A binder at this site had to cover exposed hydrophobic side chains while accommodating the acids and arginines interspersed among them. That mostly helical surface belonged to an addiction module component from Arthrobacter.

Target sequence: MNAFLASCLNGEMDPVVGLERLSDEDLAALADALFRHLDAGEPEFGAQSWYDSVREEIAARRAGAELAEVITPEPDLAG

Starting antibody Fv: VH: QITLKESGPTLVKPTQTLTLTCTFSGFSQSKTRLRISWIRQPPGKALEWLALIESNNLRDNNPSLKSRLTVTKDTSKNQVVLTMTNMDPVDTATYYCARQRGPGRFEYWGQGTLVTVSS VL: DIQMTQSPSSLSTSVGDRVTITCRASQGISNNLAWYQQKPGKAPKLLIYEASSLQSGVASRFSGSGSGTDFTFTISSLQPEDVATYFCQQANIFFSTFGQGTKLEIK

Structure prediction before any mutation:
Amino acid sequence: MNAFLASCLNGEMDPVVGLERLSDEDLAALADALFRHLDAGEPEFGAQSWYDSVREEIAARRAGAELAEVITPEPDLAG
Amino acid sequence: QITLKESGPTLVKPTQTLTLTCTFSGFSQSKTRLRISWIRQPPGKALEWLALIESNNLRDNNPSLKSRLTVTKDTSKNQVVLTMTNMDPVDTATYYCARQRGPGRFEYWGQGTLVTVSS
Amino acid sequence: DIQMTQSPSSLSTSVGDRVTITCRASQGISNNLAWYQQKPGKAPKLLIYEASSLQSGVASRFSGSGSGTDFTFTISSLQPEDVATYFCQQANIFFSTFGQGTKLEIK
């Protein structure tokens, strides 16, 4: 079981600060773990709310990355 | 038991907006949220994932097309609707809706509908 | 962005032969890979999900293996009804990407 999934379902993770602190890789892994848990057909209470929160955080990071690309000056000099 | 069917126009002129409807049934077998994706396949070419919507209105769009795509749903009619703006002949394809049951698990597909974009 | 490179692009072999098709992902995708069969004029049919899990109702001659970036799909003994195009799919929570496909024919 994904360690962050267990933390979410046990109520040990802060729904705002906990997700914000996860790396992009760990957040994606948590999203996949929650999705698989929900798809198994016997989800723990609260699993759907956690999935919604994780998806919102992913969407926020994606939107932030897109804005940074628009604002970021010439990437050619990043060499 | 789960079925999906695409409906909408089969001929669209360049610059027009395409609206396709996916009507589904049998989803009451699942106690989890529904995830429906739109996928297209140009004749003789690879499948291209377009967008998804979940029953709680969470959405994702293919980033290469996201400014052109809108996905909505009408839960009272068991429908998901794809809107794609500014159609071009390169958008000619068979359009599918599919229900996703897990990562990489598009388990149920509609039969597909061919949309031709032509003057 | 995750690119899926599938090989070979086409394959012609005999009934009863073992068929092997590969996909490589441009970056690690763990086991989030599926394999589909598509016959002309039909929607794709899911065969394998999570790299190696056989979909319900799919014949046991189909199998998948691999993790990370390198994945293999195998038909242990080719049957006449297996003539189709086969392709892989990664399903990242951010977006899905499909391989270009392998057209499988019988000699």

All structures and binding outcomes described here were computed, and none was measured. Antibody residues carry H: or L: for the heavy or light chain, target residues have no prefix, and numbering is sequential along each chain. Each mutant was compared with the parent sequence, the best design up to that point, and only advantageous mutants were carried forward.

## Mutant 1

Mutating H:aspartate 60 to tyrosine was predicted to be damaging. The aspartate had formed salt bridges with Arg55 and Arg62, which a neutral ring cannot do. Lost charge pairing was the likely cause, although the mutant could not be placed reliably on the target.

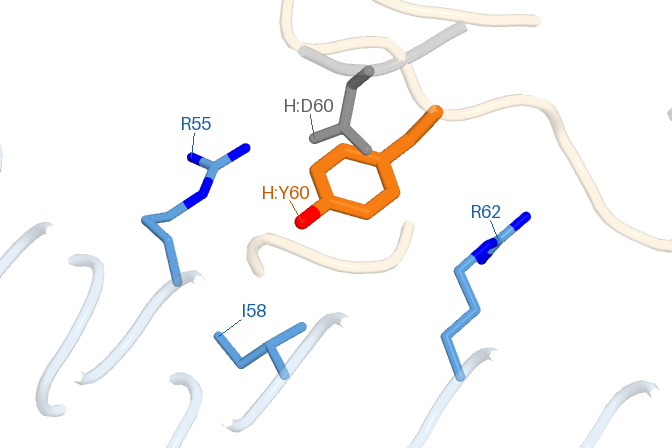
H:aspartate 60 (gray) to tyrosine (orange), with the target's Arg55, Ile58 and Arg62 in blue. In every panel, a dashed line is a polar contact in that particular model; the text counts only contacts that most of the models share.

## Mutant 2

Together, H:glutamine 29 to leucine, H:threonine 32 to serine, H:glycine 102 to serine and L:phenylalanine 95 to threonine were predicted to be tolerated. None of the original residues had more than grazed the target, so there was probably little to lose. The new contacts were uncertain.

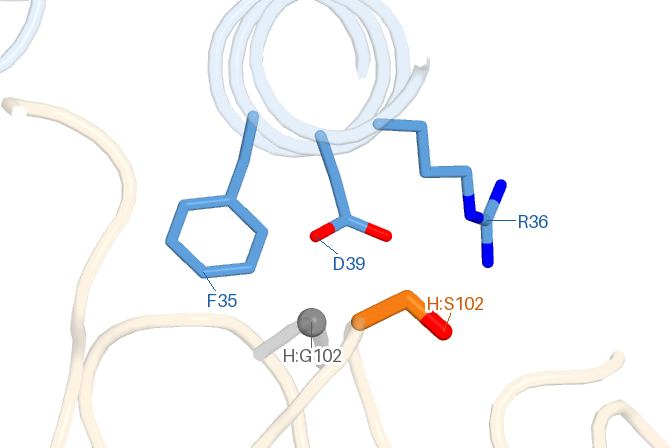
H:glycine 102 to serine, with Phe35, Arg36 and Asp39.

## Mutant 3

With H:glutamate 54 to phenylalanine and H:proline 103 to phenylalanine, predicted affinity was lower. H:Glu54 had hydrogen-bonded to Tyr51 and paired with Arg55, while H:Pro103 had rested against Phe35 and Arg36. No dependable structure emerged, leaving lost polar bonds and added bulk both plausible.

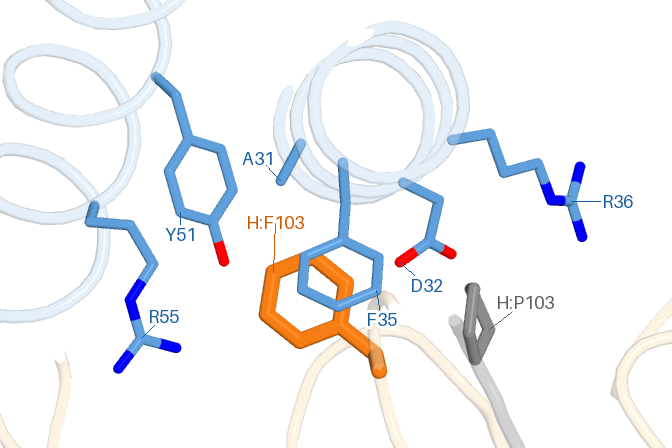
H:proline 103 to phenylalanine, overlaid on the parent pose near Asp32, Phe35 and Arg36.

## Mutant 4

Combining H:arginine 35 to glutamine, H:glutamate 54 to aspartate, H:aspartate 60 to proline and H:arginine 101 to lysine was predicted to be damaging. The original residues had supplied hydrogen bonds to Tyr51 and salt bridges to Asp39, Arg55 and Arg62. That network was probably disturbed, but the new geometry was unresolved and no single mutation could be blamed.

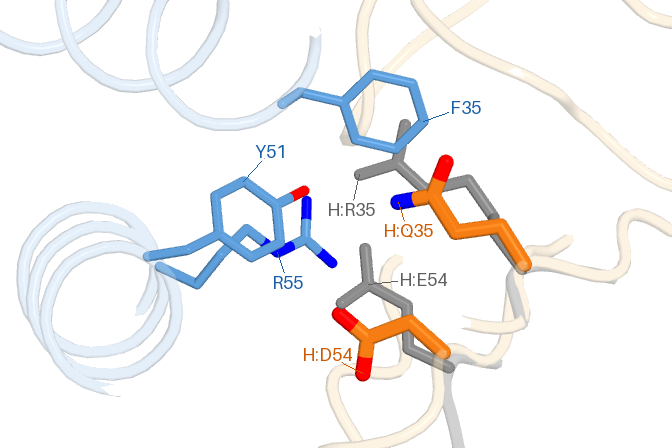
H:arginine 35 to glutamine and H:glutamate 54 to aspartate, overlaid on the parent pose with Phe35, Tyr51 and Arg55.

## Mutant 5

H:leucine 58 to asparagine with H:glutamine 100 to valine left predicted affinity about the same. Asparagine lay against Arg55 as leucine had, suggesting that this contact did not require a hydrophobic residue. A faint contact between H:Gln100 and Phe35 disappeared, and L:Ile93 gained packing against Asp32.

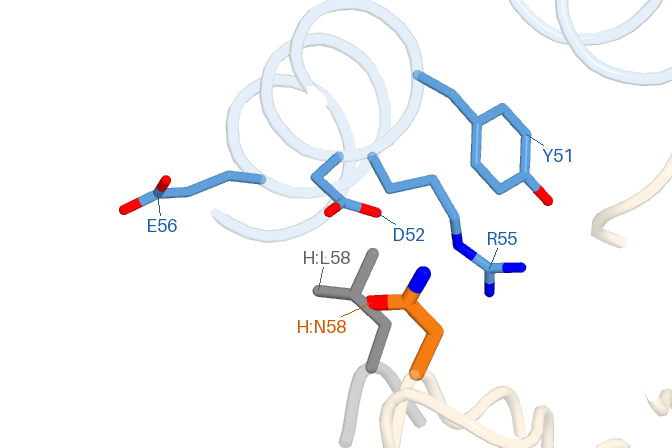
H:leucine 58 to asparagine, with Tyr51, Asp52 and Arg55.

## Mutant 6

L:asparagine 32 to lysine and L:asparagine 92 to tyrosine were predicted to be tolerated as a pair. The hydrogen bond from L:Asn32 to Arg36 was lost, while the new tyrosine reached Glu25. The loss and gain may have cancelled.

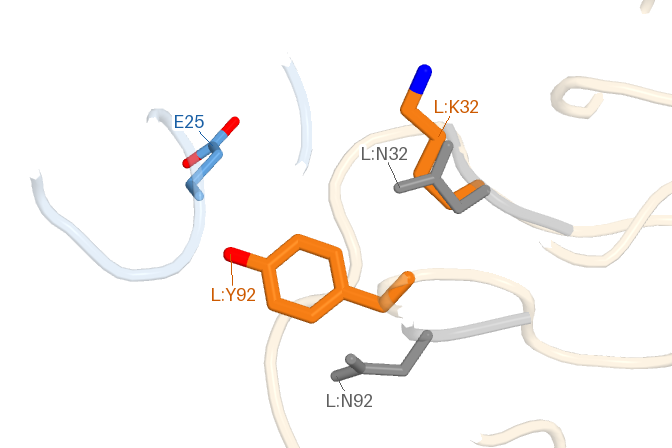
L:asparagine 32 to lysine and L:asparagine 92 to tyrosine, with Glu25 and the parent overlaid on the new pose.

## Mutant 7

H:arginine 59 to glutamate, H:glutamine 100 to tyrosine, L:asparagine 31 to glutamine and L:asparagine 32 to histidine together lowered predicted affinity. Both asparagines had hydrogen-bonded to Arg36, whereas the heavy-chain residues had only brushed Arg55 and Phe35. Disruption around Arg36 was possible, but without a trustworthy pose the cause stayed open.

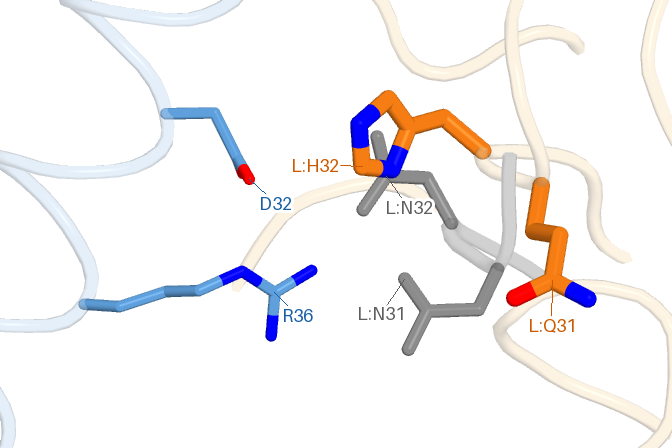
L:asparagine 31 to glutamine and L:asparagine 32 to histidine, with Asp32 and Arg36.

## Mutant 8

Changing H:arginine 35 to tryptophan and L:glutamate 50 to aspartate was predicted to be tolerated. H:Arg35 had contacted Phe35 and hydrogen-bonded to Tyr51, but sat near the like-charged Arg55. Tryptophan may have traded that bond for less repulsion, and aspartate kept the charge with which L:Glu50 had engaged Arg36. The modelled complex was too uncertain to confirm this.

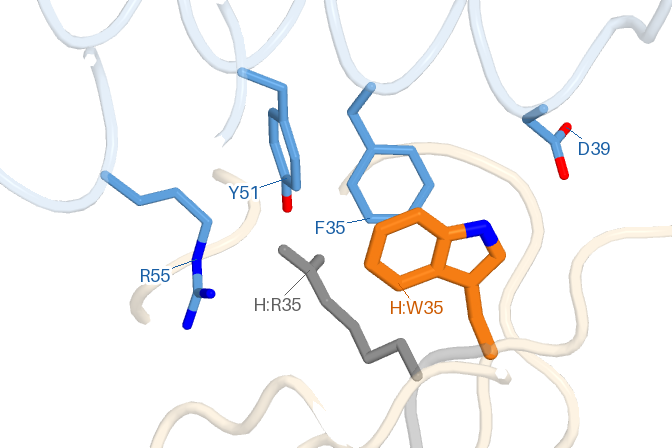
H:arginine 35 to tryptophan, with Phe35, Tyr51 and Arg55.

## Mutant 9

After H:arginine 33 to glycine and L:phenylalanine 94 to tyrosine, predicted affinity was essentially unchanged. Hydrogen bonds from H:Arg33 to Gln48 and from the L:Phe94 backbone to Arg62 were lost, but tyrosine preserved the aromatic packing against Ile58 and Arg62. As the pose shifted, H:Leu58 met Tyr51 and H:Asp60 lost its bridge to Arg62.

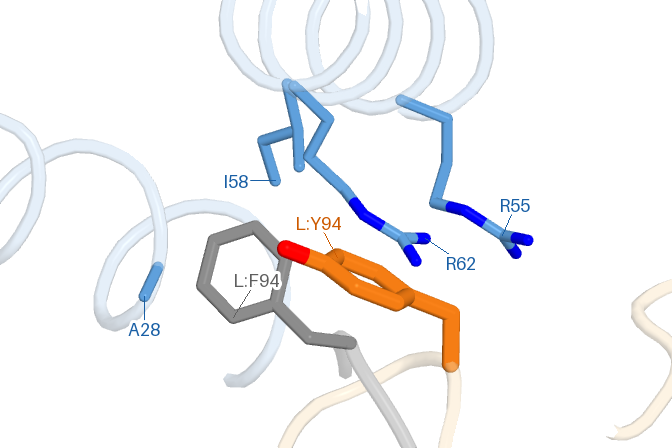
L:phenylalanine 94 to tyrosine, with Arg55, Ile58 and Arg62.

## Mutant 10

On its own, H:threonine 32 to serine was predicted to be tolerated. Threonine had only skimmed Leu38 and Asp39, so its methyl group probably contributed little. Where the serine sat could not be established.

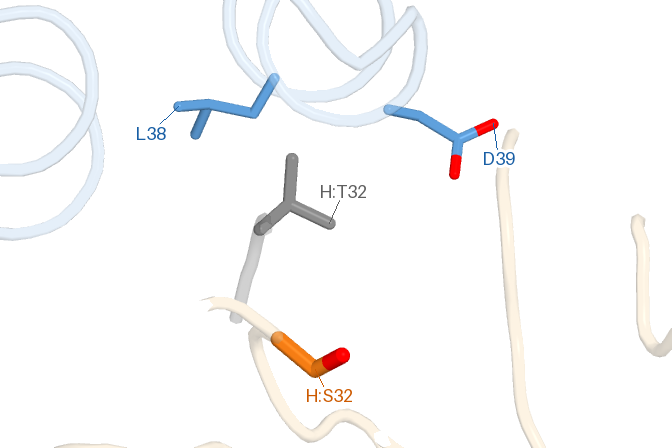
H:threonine 32 to serine, overlaid on the parent pose beside Leu38 and Asp39.

## Mutant 11

Pairing H:arginine 33 to glycine with H:leucine 58 to asparagine was predicted to be advantageous, and this became the parent sequence. The hydrogen bond to Gln48 went, while H:Asn58 stayed against Arg55. The antibody shifted, bringing L:Ile93 against Asp32 and Tyr51, and L:Phe94 against Arg55.

The benefit may have come from this added light-chain packing. Each mutation had been merely tolerated with another partner, in mutants 5 and 9, so neither could take sole credit.

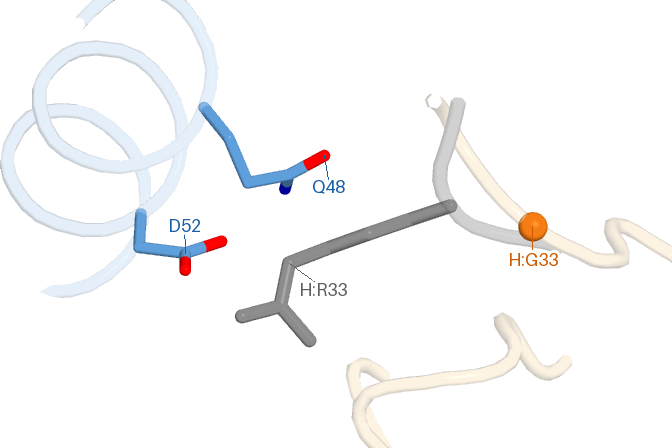
H:arginine 33 to glycine, with Gln48 and Asp52.

## Mutant 12

H:aspartate 60 to leucine with H:glycine 102 to isoleucine was predicted to be severely damaging. Leucine removed the charge that had paired with Arg55 and Arg62, and branched isoleucine may have crowded Phe35 and Asp39, which glycine had just reached. No credible pose was available to show either effect.

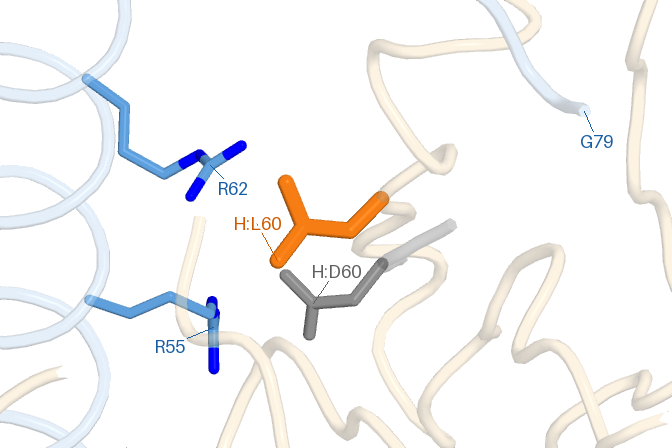
H:aspartate 60 to leucine, with Arg55 and Arg62.

## Mutant 13

With H:asparagine 56 to aspartate and H:glycine 102 to glutamate, predicted affinity was far lower. H:Asn56 had hydrogen-bonded to Asp52, and H:Gly102 had lain near Asp39. Each mutation thus risked putting one acid beside another, making repulsion a reasonable inference, though the mutant's placement was unclear.

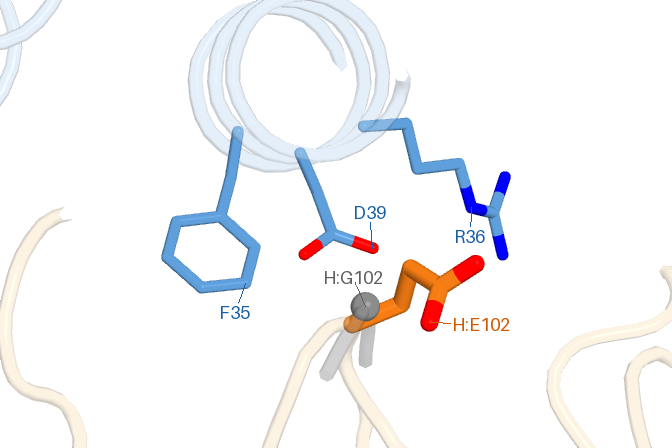
H:glycine 102 to glutamate, overlaid on the parent pose with Phe35, Arg36 and Asp39.

## Mutant 14

The combination of H:lysine 31 to serine, H:arginine 59 to lysine, H:glycine 102 to serine and L:asparagine 92 to aspartate was predicted to be tolerated. The mutated heavy-chain positions made little contact before or after. In a shifted pose, L:Asp92 formed a salt bridge with Arg62 and its neighbours gained packing, perhaps offset by packing lost at H:Arg101 and H:Pro103.

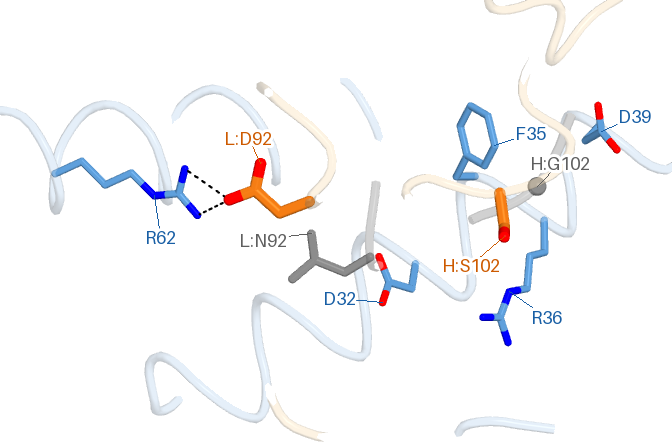
H:glycine 102 to serine and L:asparagine 92 to aspartate, with Phe35, Arg36 and Arg62.

## Mutant 15

H:aspartate 60 to tyrosine plus L:isoleucine 93 to phenylalanine sharply lowered predicted affinity. The first mutation again removed the partner of Arg55 and Arg62. L:Ile93 had nestled among Ala31, Asp32, Phe35 and Tyr51, where a larger ring may have fitted poorly, but no reliable structure clarified its share.

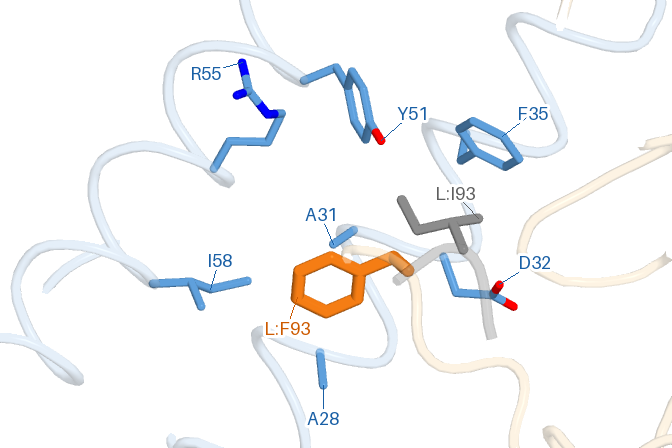
L:isoleucine 93 to phenylalanine, with Ala31, Asp32, Phe35 and Tyr51.

## Mutant 16

Alone, L:asparagine 92 to tyrosine gave higher predicted affinity and entered the parent sequence. Asparagine had scarcely reached Asp32, whereas the ring settled against Ala28, whose small side chain plausibly left room for it. The pose shifted: H:Thr32 gained a hydrogen bond to the Leu38 backbone and packing against Pro43, L:Ile93 moved from Ala31 to Ala28 and lost its bond to Asp32, and H:Pro103 left Arg36.

Mutant 6 had carried this tyrosine without net benefit, so its value apparently depended on the surrounding sequence.

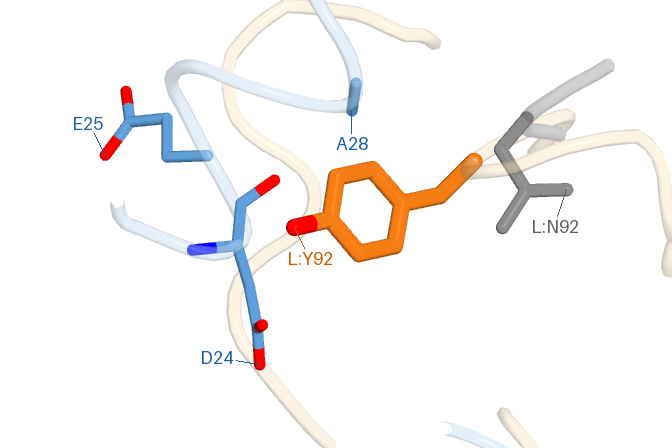
L:asparagine 92 to tyrosine near Asp24, Glu25 and Ala28, with the parent overlaid on the new pose.

## Mutant 17

H:threonine 32 to serine, H:glycine 102 to alanine, H:proline 103 to glycine and L:asparagine 32 to lysine were jointly predicted to be advantageous, and all passed into the parent sequence. Serine kept threonine's contacts with Leu38 and Pro43. Alanine turned a marginal contact into packing against Phe35 and Arg36, and H:Gly103 replaced proline's packing against Asp32 with a backbone hydrogen bond. L:Lys32 formed a salt bridge with Asp32 despite the nearby Arg36, and H:Lys31 gained one with Asp39.

Better pairing around Asp32 and Phe35 was a plausible explanation, but no mutation's contribution was isolated.

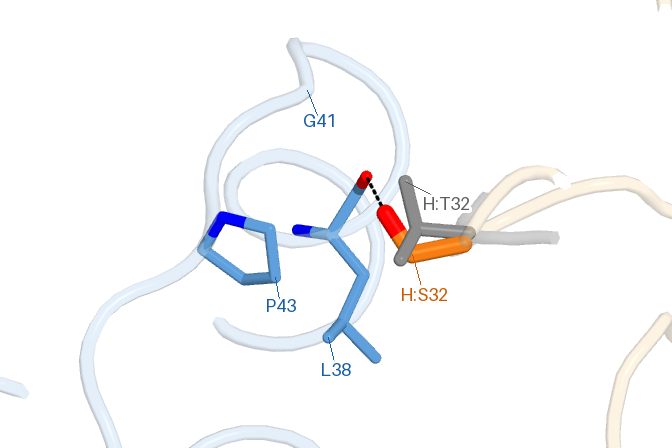
H:threonine 32 to serine, with Leu38, Gly41 and Pro43.

## Mutant 18

Mutating H:arginine 99 to leucine was predicted to be tolerated, and the parent sequence was retained. A salt bridge to Asp39 disappeared, and leucine made no lasting contact. The bridge may have been redundant, since H:Lys31 and H:Arg101 also paired with Asp39.

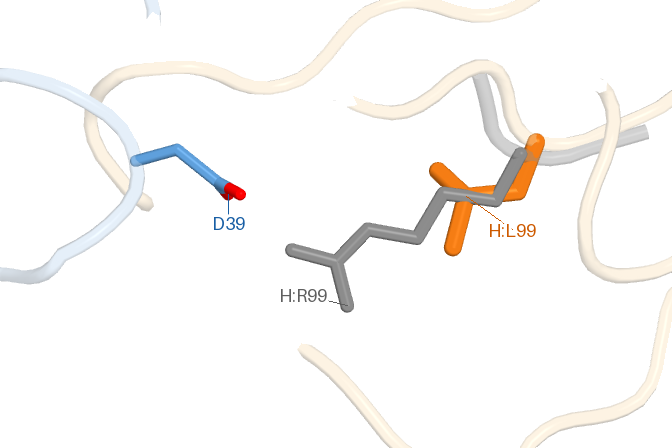
H:arginine 99 to leucine, with Asp39.

## What the predictions favored

Mutant 17 was the best design, incorporating the mutations of mutants 11 and 16. Its predicted affinity was far higher than that of the starting antibody, and its interface was modelled with moderate confidence.

Final sequence: VH: QITLKESGPTLVKPTQTLTLTCTFSGFSQSKSGLRISWIRQPPGKALEWLALIESNNNRDNNPSLKSRLTVTKDTSKNQVVLTMTNMDPVDTATYYCARQRAGGRFEYWGQGTLVTVSS VL: DIQMTQSPSSLSTSVGDRVTITCRASQGISNKLAWYQQKPGKAPKLLIYEASSLQSGVASRFSGSGSGTDFTFTISSLQPEDVATYFCQQAYIFFSTFGQGTKLEIK

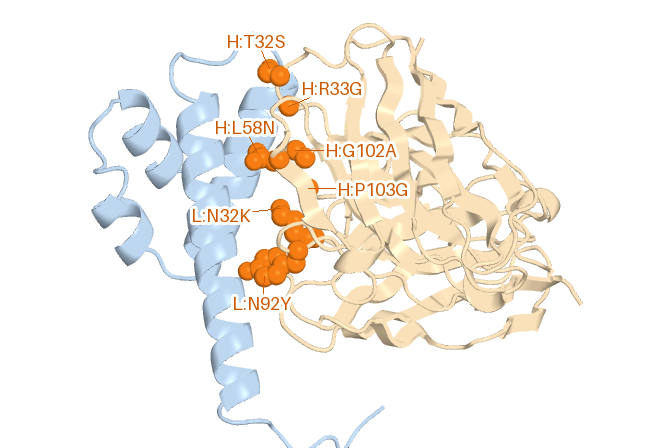
The final complex, with the target pale blue, the antibody pale orange and side chains that differ from the start as orange spheres.

The predictions favored acids facing Arg55. Every mutant lacking H:Asp60 fared worse, although its bridge to Arg62 appeared dispensable. H:Glu54, which also bonded to Tyr51, seemed worth keeping, but was only changed in combinations. Asp52 was met by the neutral amides of H:Asn56 and H:Asn58, Asp39 by basic side chains, and Asp32 by L:Lys32 and the H:Gly103 backbone.

For packing, the predictions favored tyrosine at L:92 against Ala28, with hydrophobic L:Ile93 and aromatic L:Phe94 around Ile58. Small residues suited the heavy-chain loops: serine or threonine at H:32 beside Leu38, glycine at H:33 when paired with H:Asn58, and alanine at H:102 against Phe35.

The clearest thing to avoid was losing the acid at H:60. Combined mutations also argued, less directly, against an acid at H:56, isoleucine or glutamate at H:102, and phenylalanine at H:103 or L:93.